Interviewer: A single methionine stands out among the tyrosines and charged side chains of this site, on an SMI1/KNR4 family protein from Micromonosporaceae.

The target is: MDDLTRADLENVLPREGFAPDSYRLHGGIGANECYVLDLGPAGLEVYYSERGMKGSLRVFRTEGEACTYFLELLRRDLTTRRQQ

The starting minibinder, 94 residues long, is: QEYLEEDQLSLAEQRARFAAYAGAYEVLRPELARADPEYVRGVDFYVKIRAAELAGDPVAAELKAQVSETEAAINEMIFFRITGRYLRRYRERQ

Here is the predicted structure of the unmutated complex.
């Protein structure tokens, strides 16, 4: 999939059954125990947020790259789907 | 300033944090391995690499060369999510 955007993910992630509390697409303010996609000073950031820490921060030059990586991450994790 | 960077932790703090999370993973791993062996294989590799890094073992560099940066980052994030969630639920039951 080329040129995936955060707006696309707003539709894709709920449709694939990802739990809303497992991700944030527009920054990590108040985030805990979730994967975060955020626009930072050097590009699009992807990280895991836990108790005020950013884990495994990666920065992407393009939104498409960041969104593709983010979707792959959520799909790979066994714990991101709604269970009920 | 919303975030605290892990690289601001001392080596001793990093070791203690890893030890706690790796311990949680050992509890979780058998069921995860039955559910999805490939999922566990990736997380196992992260654990091996990180343990080597924290021990100062030069094998860490050799192991890191066997996996892409993307794959390594994904496995690391998954490790912290599954173990962190387990530790939180464990504490809530105490």
């Amino acid at each position: 999939m080329d040129d995936l955007t955060r707006a696309d993910l707003e539709n894709v992630l709920p449709r694939e059954g990802f739990a809303p509390d497992s991700y944030r697409l527009h920054g990590g303010i108040g985030a805990n125990e979730c994967y975060v996609l955020d626009l930072g000073p050097a590009g699009l950031e992807v990280y895991y947020s836990e108790r005020g820490m950013k884990g495994s921060l990666r920065v992407f030059r393009t939104e498409g790259e960041a969104c593709t990586y983010f979707l792959e991450l959520l799909r790979r994790d066994l714990t991101t789907r709604r269970q009920q | 300033q919303e975030y605290l960077e892990e690289d601001q932790l001392s080596l001793a703090e990093q070791r203690a944090r890893f030890a706690a999370y790796a311990g949680a993973y050992e509890v979780l791993r058998p069921e995860l391995a039955r559910a999805d062996p490939e999922y566990v294989r990736g997380v196992d590799f992260y654990v091996k690499i990180r343990a080597a890094e924290l021990a100062g073992d030069p094998v860490a560099a050799e192991l890191k060369a066997q996996v892409s940066e993307t794959e390594a980052a994904i496995n690391e994030m998954i490790f912290f999510r599954i173990t962190g969630r387990y530790l939180r639920r464990y504490r809530e039951r105490q």

How do they meet?

Designer: The binder's fourth helix lies across target Tyr35, Tyr48, Tyr69 and Leu73, while its opening loop runs beside that methionine, Met53. Every structure and binding effect here is predicted by computation, not measured.

Interviewer: Take E71Y+R81Y. Binder Glu71 pairs with target Arg76. Binder Arg81 lies against target Ser22, Tyr35 and Tyr48, forms a salt bridge with Asp77 and hydrogen-bonds to Glu33 and Thr79.

Designer: That candidate scores far below the start, which remains the baseline, our best design so far. No reliable pose emerges. Rigid rings may fit poorly where flexible side chains sit, but either mutation could be responsible.

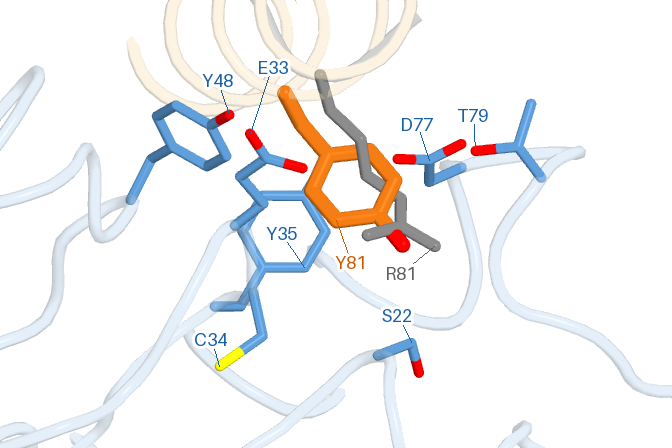
R81Y, with the old side chain gray, the new one orange and target residues, including Tyr35, Tyr48 and Asp77, blue. Throughout, dashed lines are the polar contacts of just the one model drawn; the text goes by what most predictions agree on, which may be fewer bonds.

Interviewer: What about Y21K? Tyr21, in the binder's first helix, touches and hydrogen-bonds to target Glu50.

Designer: It is predicted to stabilize the complex greatly and becomes the baseline. Lys21 forms a salt bridge with Glu50, which probably prefers a positive charge to a neutral hydroxyl. Elsewhere, binder Met77 trades target Tyr69 for Val46.

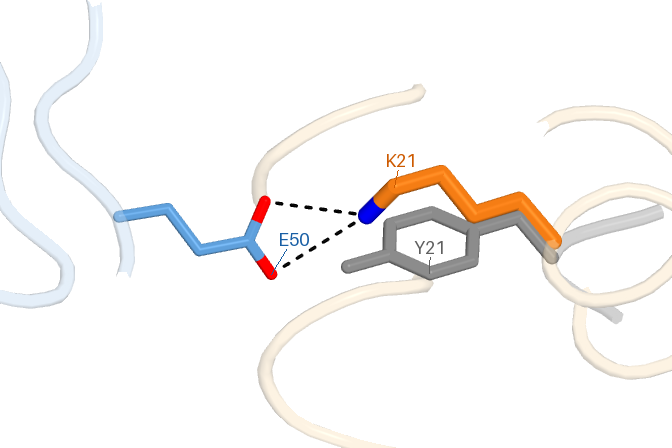
Y21K beside target Glu50.

Interviewer: And T70F+M77L, in the fourth helix? Binder Thr70 touches target Tyr69, and Met77 nestles among target Tyr35, Val46, Tyr47, Tyr48, Ser56 and Leu73.

Designer: The modelled interface deteriorates, so neither is kept. Phe70 adds target Glu72, while Leu77 gains Tyr69 but loses Tyr35 and Val46. Branched leucine may lack methionine's reach, though its effect isn't isolated.

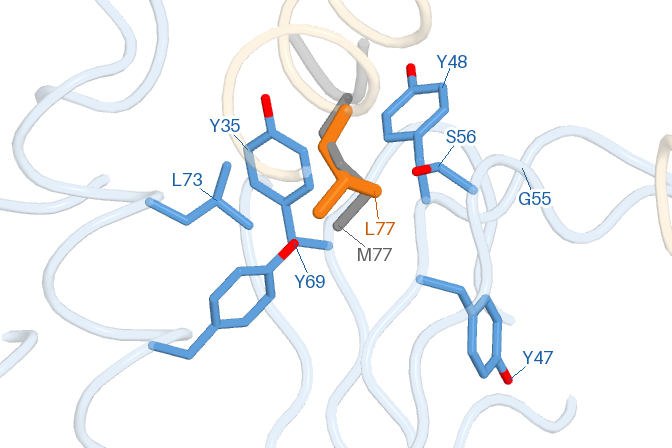
M77L among target Tyr35, Tyr47, Tyr48, Tyr69 and Leu73.

Interviewer: Consider Y39W+T70W+I78D+R91D. Binder Tyr39 contacts target Asp77 and Leu78, Thr70 meets target Tyr69, Ile78 rests against target Arg76 and Asp77, and Arg91 sits near target Arg51.

Designer: The predicted effect is strongly negative, and the binder can't be placed with confidence. An aspartate at 78 might repel target Asp77, or the tryptophans might crowd the interface.

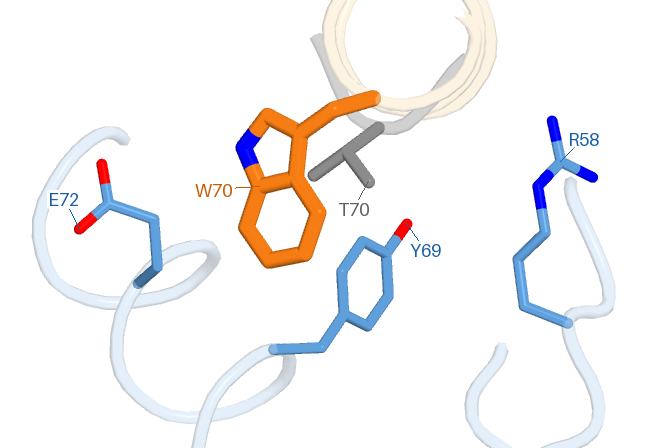
T70W with target Arg58, Tyr69 and Glu72.

Interviewer: How about Y39E+E69W+A73F+R85Y? Tyr39, on the binder's second helix, meets target Asp77 and Leu78. Binder Glu69 grazes target Arg58, Ala73 touches target Arg58 and Tyr69, and Arg85 skims target Glu33, Tyr48 and Thr79.

Designer: It scores far below the baseline. Glu39 hydrogen-bonds to the target's Leu78 backbone but brings negative charge close to Asp77, a plausible cost. The new aromatics find no new partners, although Tyr85 rests more fully on Glu33. No single mutation can take the blame.

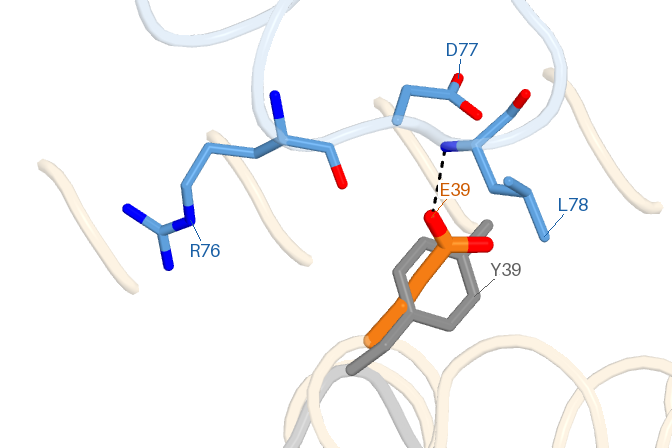
Y39E near target Arg76, Asp77 and Leu78.

Interviewer: In the opening loop, what does L4I do? Binder Leu4 touches target Met53 and makes backbone hydrogen bonds with Gly52 and Lys54.

Designer: The predicted effect is neutral, and leucine stays. Ile4 makes the same contacts, presumably because backbone pairing depends little on which of these side chains is present.

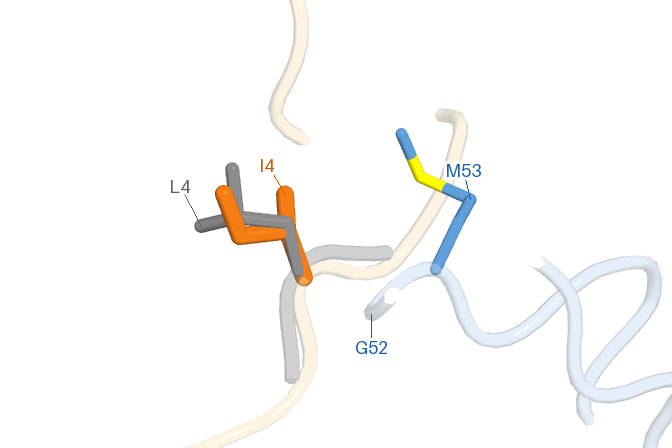
L4I beside target Gly52 and Met53.

Interviewer: And R81W alone? Binder Arg81 still lies against target Ser22, Tyr35 and Tyr48, with polar links to Glu33, Asp77 and Thr79.

Designer: It is predicted to destabilize the complex severely, leaving no dependable pose. Together with the tyrosine candidate, that suggests this spot can't accommodate a large aromatic ring.

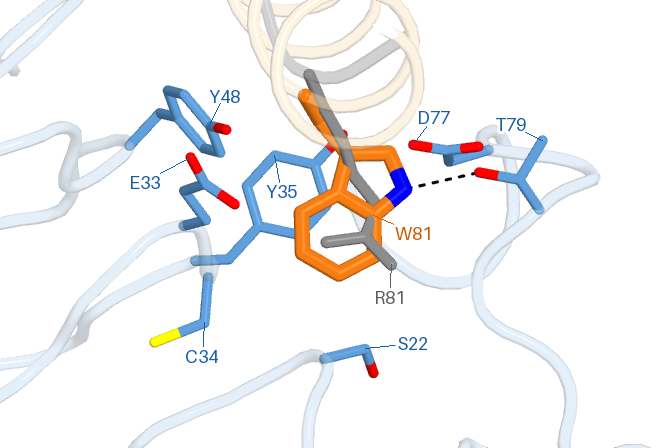
R81W among target Ser22, Tyr35, Tyr48, Asp77 and Thr79.

Interviewer: What of E6Q? Glu6, in the binder's loop, only brushes target Met53 and Lys54.

Designer: It scores level with the baseline and isn't adopted. Gln6 settles against Met53 and pairs its backbone with that of Lys54, but those contacts bring no evident benefit.

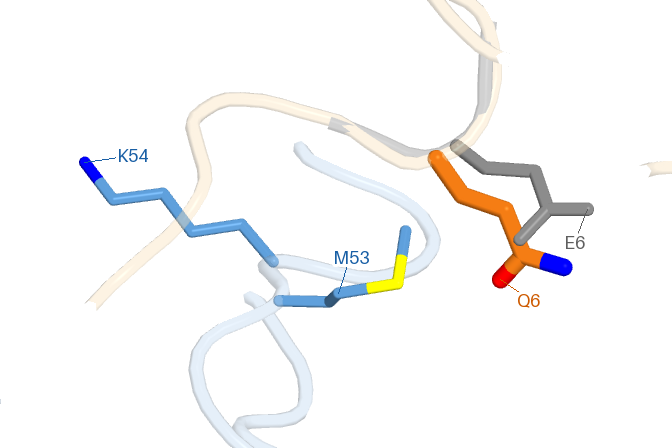
E6Q with target Met53 and Lys54.

Interviewer: Then E5T+F80L. Binder Glu5, in the loop, touches target Leu57, and Phe80, in the fourth helix, covers target Tyr48, Gly55 and Ser56.

Designer: The modelled interface improves, and both mutations enter the baseline. Leu80 keeps the same partners, Thr5 makes only glancing contact, and binder Arg17 gains a salt bridge to target Glu50. Leucine may fit these strands more comfortably, but the credit could belong to either mutation.

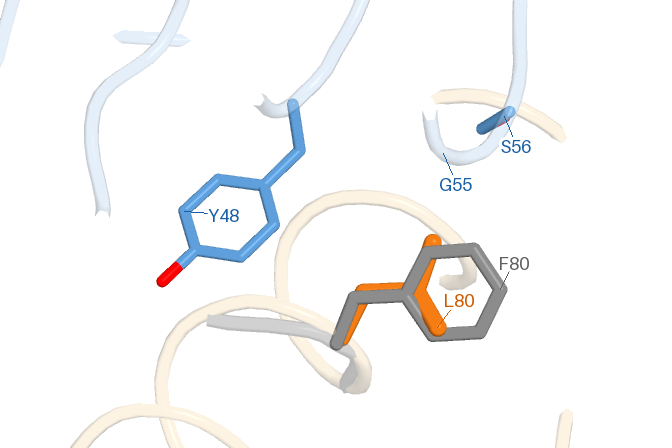
F80L against target Tyr48, Gly55 and Ser56.

Interviewer: How does Y3V+L4A+L9I+T70S fare? Binder Tyr3 spans target Gly52, Met53 and Lys54. Binder Leu4 and Leu9 also touch Met53, and Thr70 meets target Tyr69.

Designer: It scores below the baseline. Ala4 keeps its backbone bonds but loses Met53, Ile9 hardly reaches that residue, and Val3 loses Gly52. Ser70 still touches Tyr69, while binder Arg17 lets go of target Glu50 and Met53. Thinner cover around the methionine is a possible explanation.

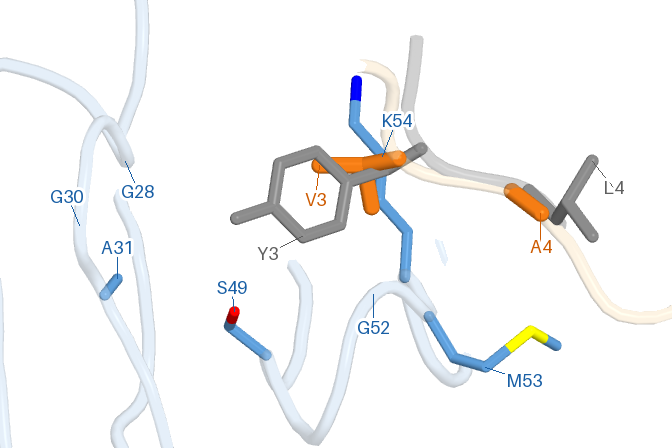
Y3V+L4A near target Gly52, Met53 and Lys54.

Interviewer: What about E71D, shortening the binder's acidic partner for target Arg76?

Designer: The modelled interface is about as good as before, so the baseline stands. Asp71 keeps the salt bridge, though it sits near the like charge of target Glu72. Either acid seems to serve.

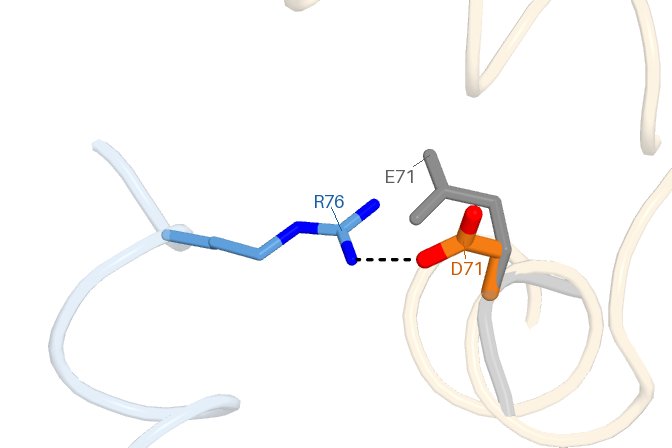
E71D beside target Arg76.

Interviewer: And R17H? Arg17, on the binder's first helix, pairs with target Glu50 and leans on Met53.

Designer: The predicted effect is negligible, and arginine stays. His17 has no consistent contact with the target, so that salt bridge looks dispensable, perhaps because binder Lys21 already pairs with Glu50.

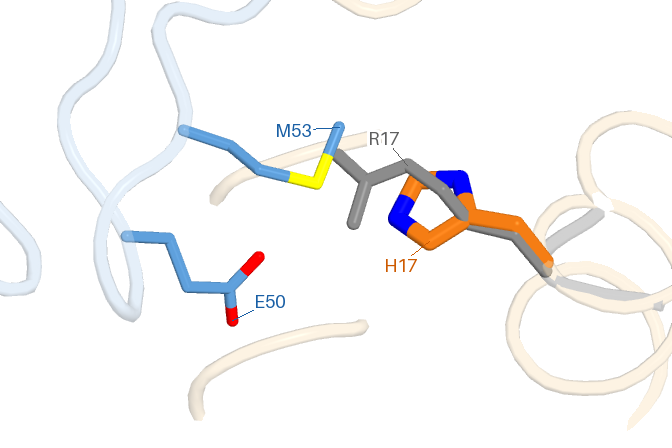
R17H with target Glu50 and Met53.

Interviewer: What happens with Y3H, where the binder's tyrosine lies along target Gly52, Met53 and Lys54?

Designer: It scores about even with the baseline and is set aside. His3 keeps Gly52 and Lys54 but loses Met53, which suggests this position needn't cover the methionine itself.

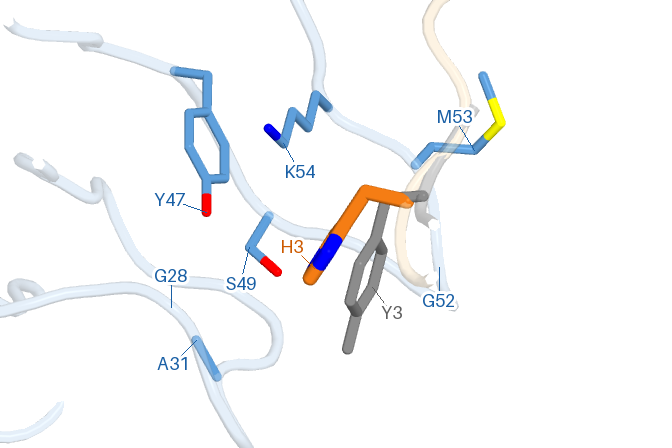
Y3H near target Gly52, Met53 and Lys54.

Interviewer: And Y3E, replacing that same ring with an acid?

Designer: It is predicted neither to stabilize nor to destabilize the complex appreciably, so Tyr3 remains. Glu3 touches target Gly52 and Lys54 and hydrogen-bonds to Tyr47. This position appears to accept quite different chemistry.

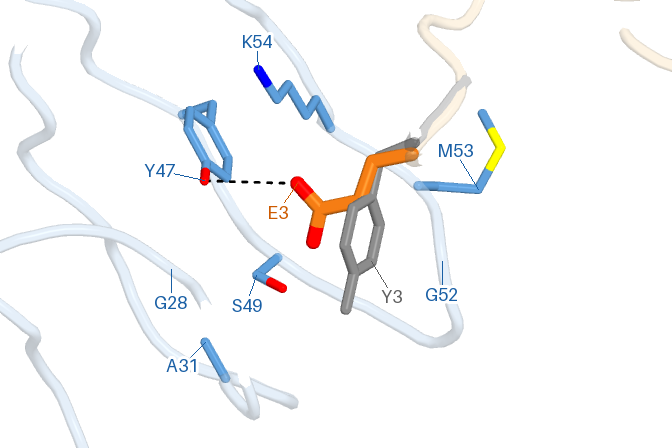
Y3E near target Tyr47, Gly52 and Lys54.

Interviewer: Consider Y39M+E71D+A73S+R81L. Binder Tyr39 contacts target Asp77 and Leu78, Glu71 pairs with target Arg76, and Ala73 meets target Arg58 and Tyr69. Binder Arg81 has its polar network beside target Tyr35 and Tyr48.

Designer: The predicted effect is positive, and this becomes the baseline. Met39 and Asp71 keep their predecessors' partners, and Ser73 adds hydrogen bonds to Arg58 and Tyr69. Leu81 gives up the polar network and tucks against target Cys34, Tyr35 and Tyr48. Nearby, binder Ile82 reaches target Thr79, and binder Arg85 bonds to the backbone of target Asp21 and Glu33. A compact aliphatic residue may suit those tyrosines, but only E71D has a result on its own, and that is neutral.

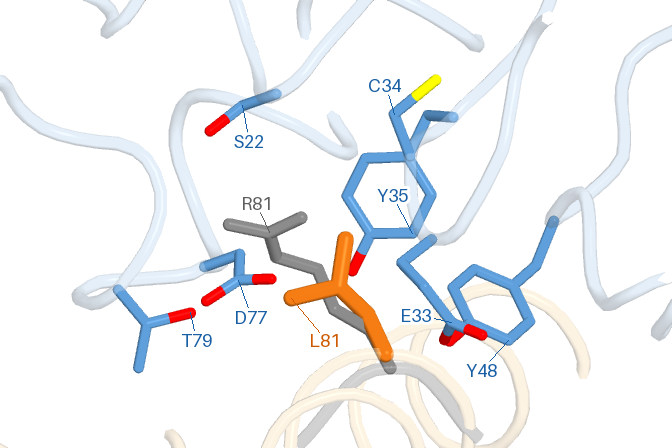
R81L among target Cys34, Tyr35, Tyr48 and Asp77.

Interviewer: What does the reversal S73A do, given binder Ser73's hydrogen bonds to target Arg58 and Tyr69?

Designer: It scores much the same, and serine stays. Ala73 touches both residues without those bonds, and binder Thr70 loses its own bond to Arg58. The serine's hydroxyl therefore seems unlikely to explain the preceding gain.

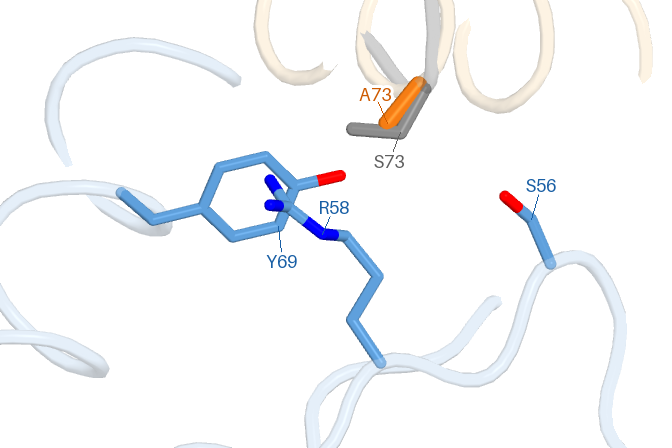
S73A with target Ser56, Arg58 and Tyr69.

Interviewer: And E6Q+R17I+K21H+A35V? Binder Arg17 and Lys21 both pair with target Glu50, and Arg17 also touches target Met53. Binder Glu6 grazes Met53, and Ala35 just reaches target Leu78.

Designer: The modelled interface deteriorates sharply, with no trustworthy pose. E6Q and the loss of Arg17 are each tolerated in earlier candidates, so suspicion falls on replacing Lys21, or on removing both positive charges together. A35V can't be excluded.

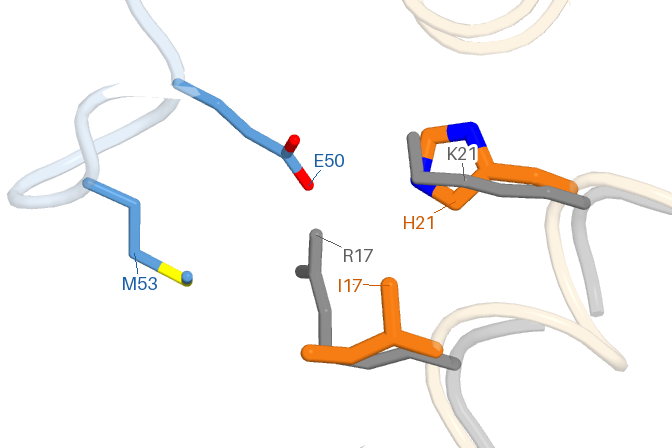
R17I+K21H laid onto the earlier design's pose, with target Glu50 and Met53.

Interviewer: Which design comes out best overall?

Designer: The one carrying E5T+Y21K+Y39M+E71D+A73S+F80L+R81L. It scores far above the start, and its interface is predicted with confidence.

Its sequence is: QEYLTEDQLSLAEQRARFAAKAGAYEVLRPELARADPEMVRGVDFYVKIRAAELAGDPVAAELKAQVSETDASINEMIFLLITGRYLRRYRERQ

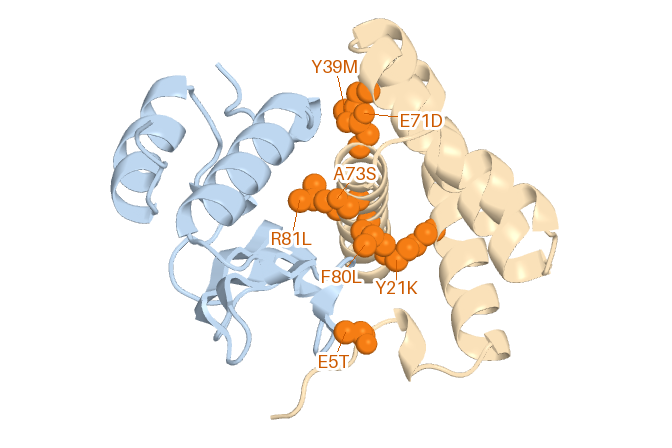
The whole final complex, with the target pale blue, the binder pale orange and side chains that differ from the start as orange spheres.

Interviewer: So what does this target want from a binder?

Designer: Most clearly, the predictions favor lysine at binder position 21, facing target Glu50. They also favor a largely aliphatic face on the fourth helix, with Met77, Leu80 and Leu81 around target Tyr48, although that evidence comes from combined mutations. Binder Ile74 and Ile78 extend this face toward target Arg76, which pairs with either acid at binder position 71. In the opening loop, they favor backbone pairing at position 4, with leucines at 4 and 9 near target Met53. Binder positions 3, 6, 17 and 73 allow some variation.

The predictions argue against large aromatics at binder position 81. More tentatively, they disfavor acids at 39 or 78 beside target Asp77, trimming the loop's side chains around target Met53, and leaving target Glu50 without a positive partner.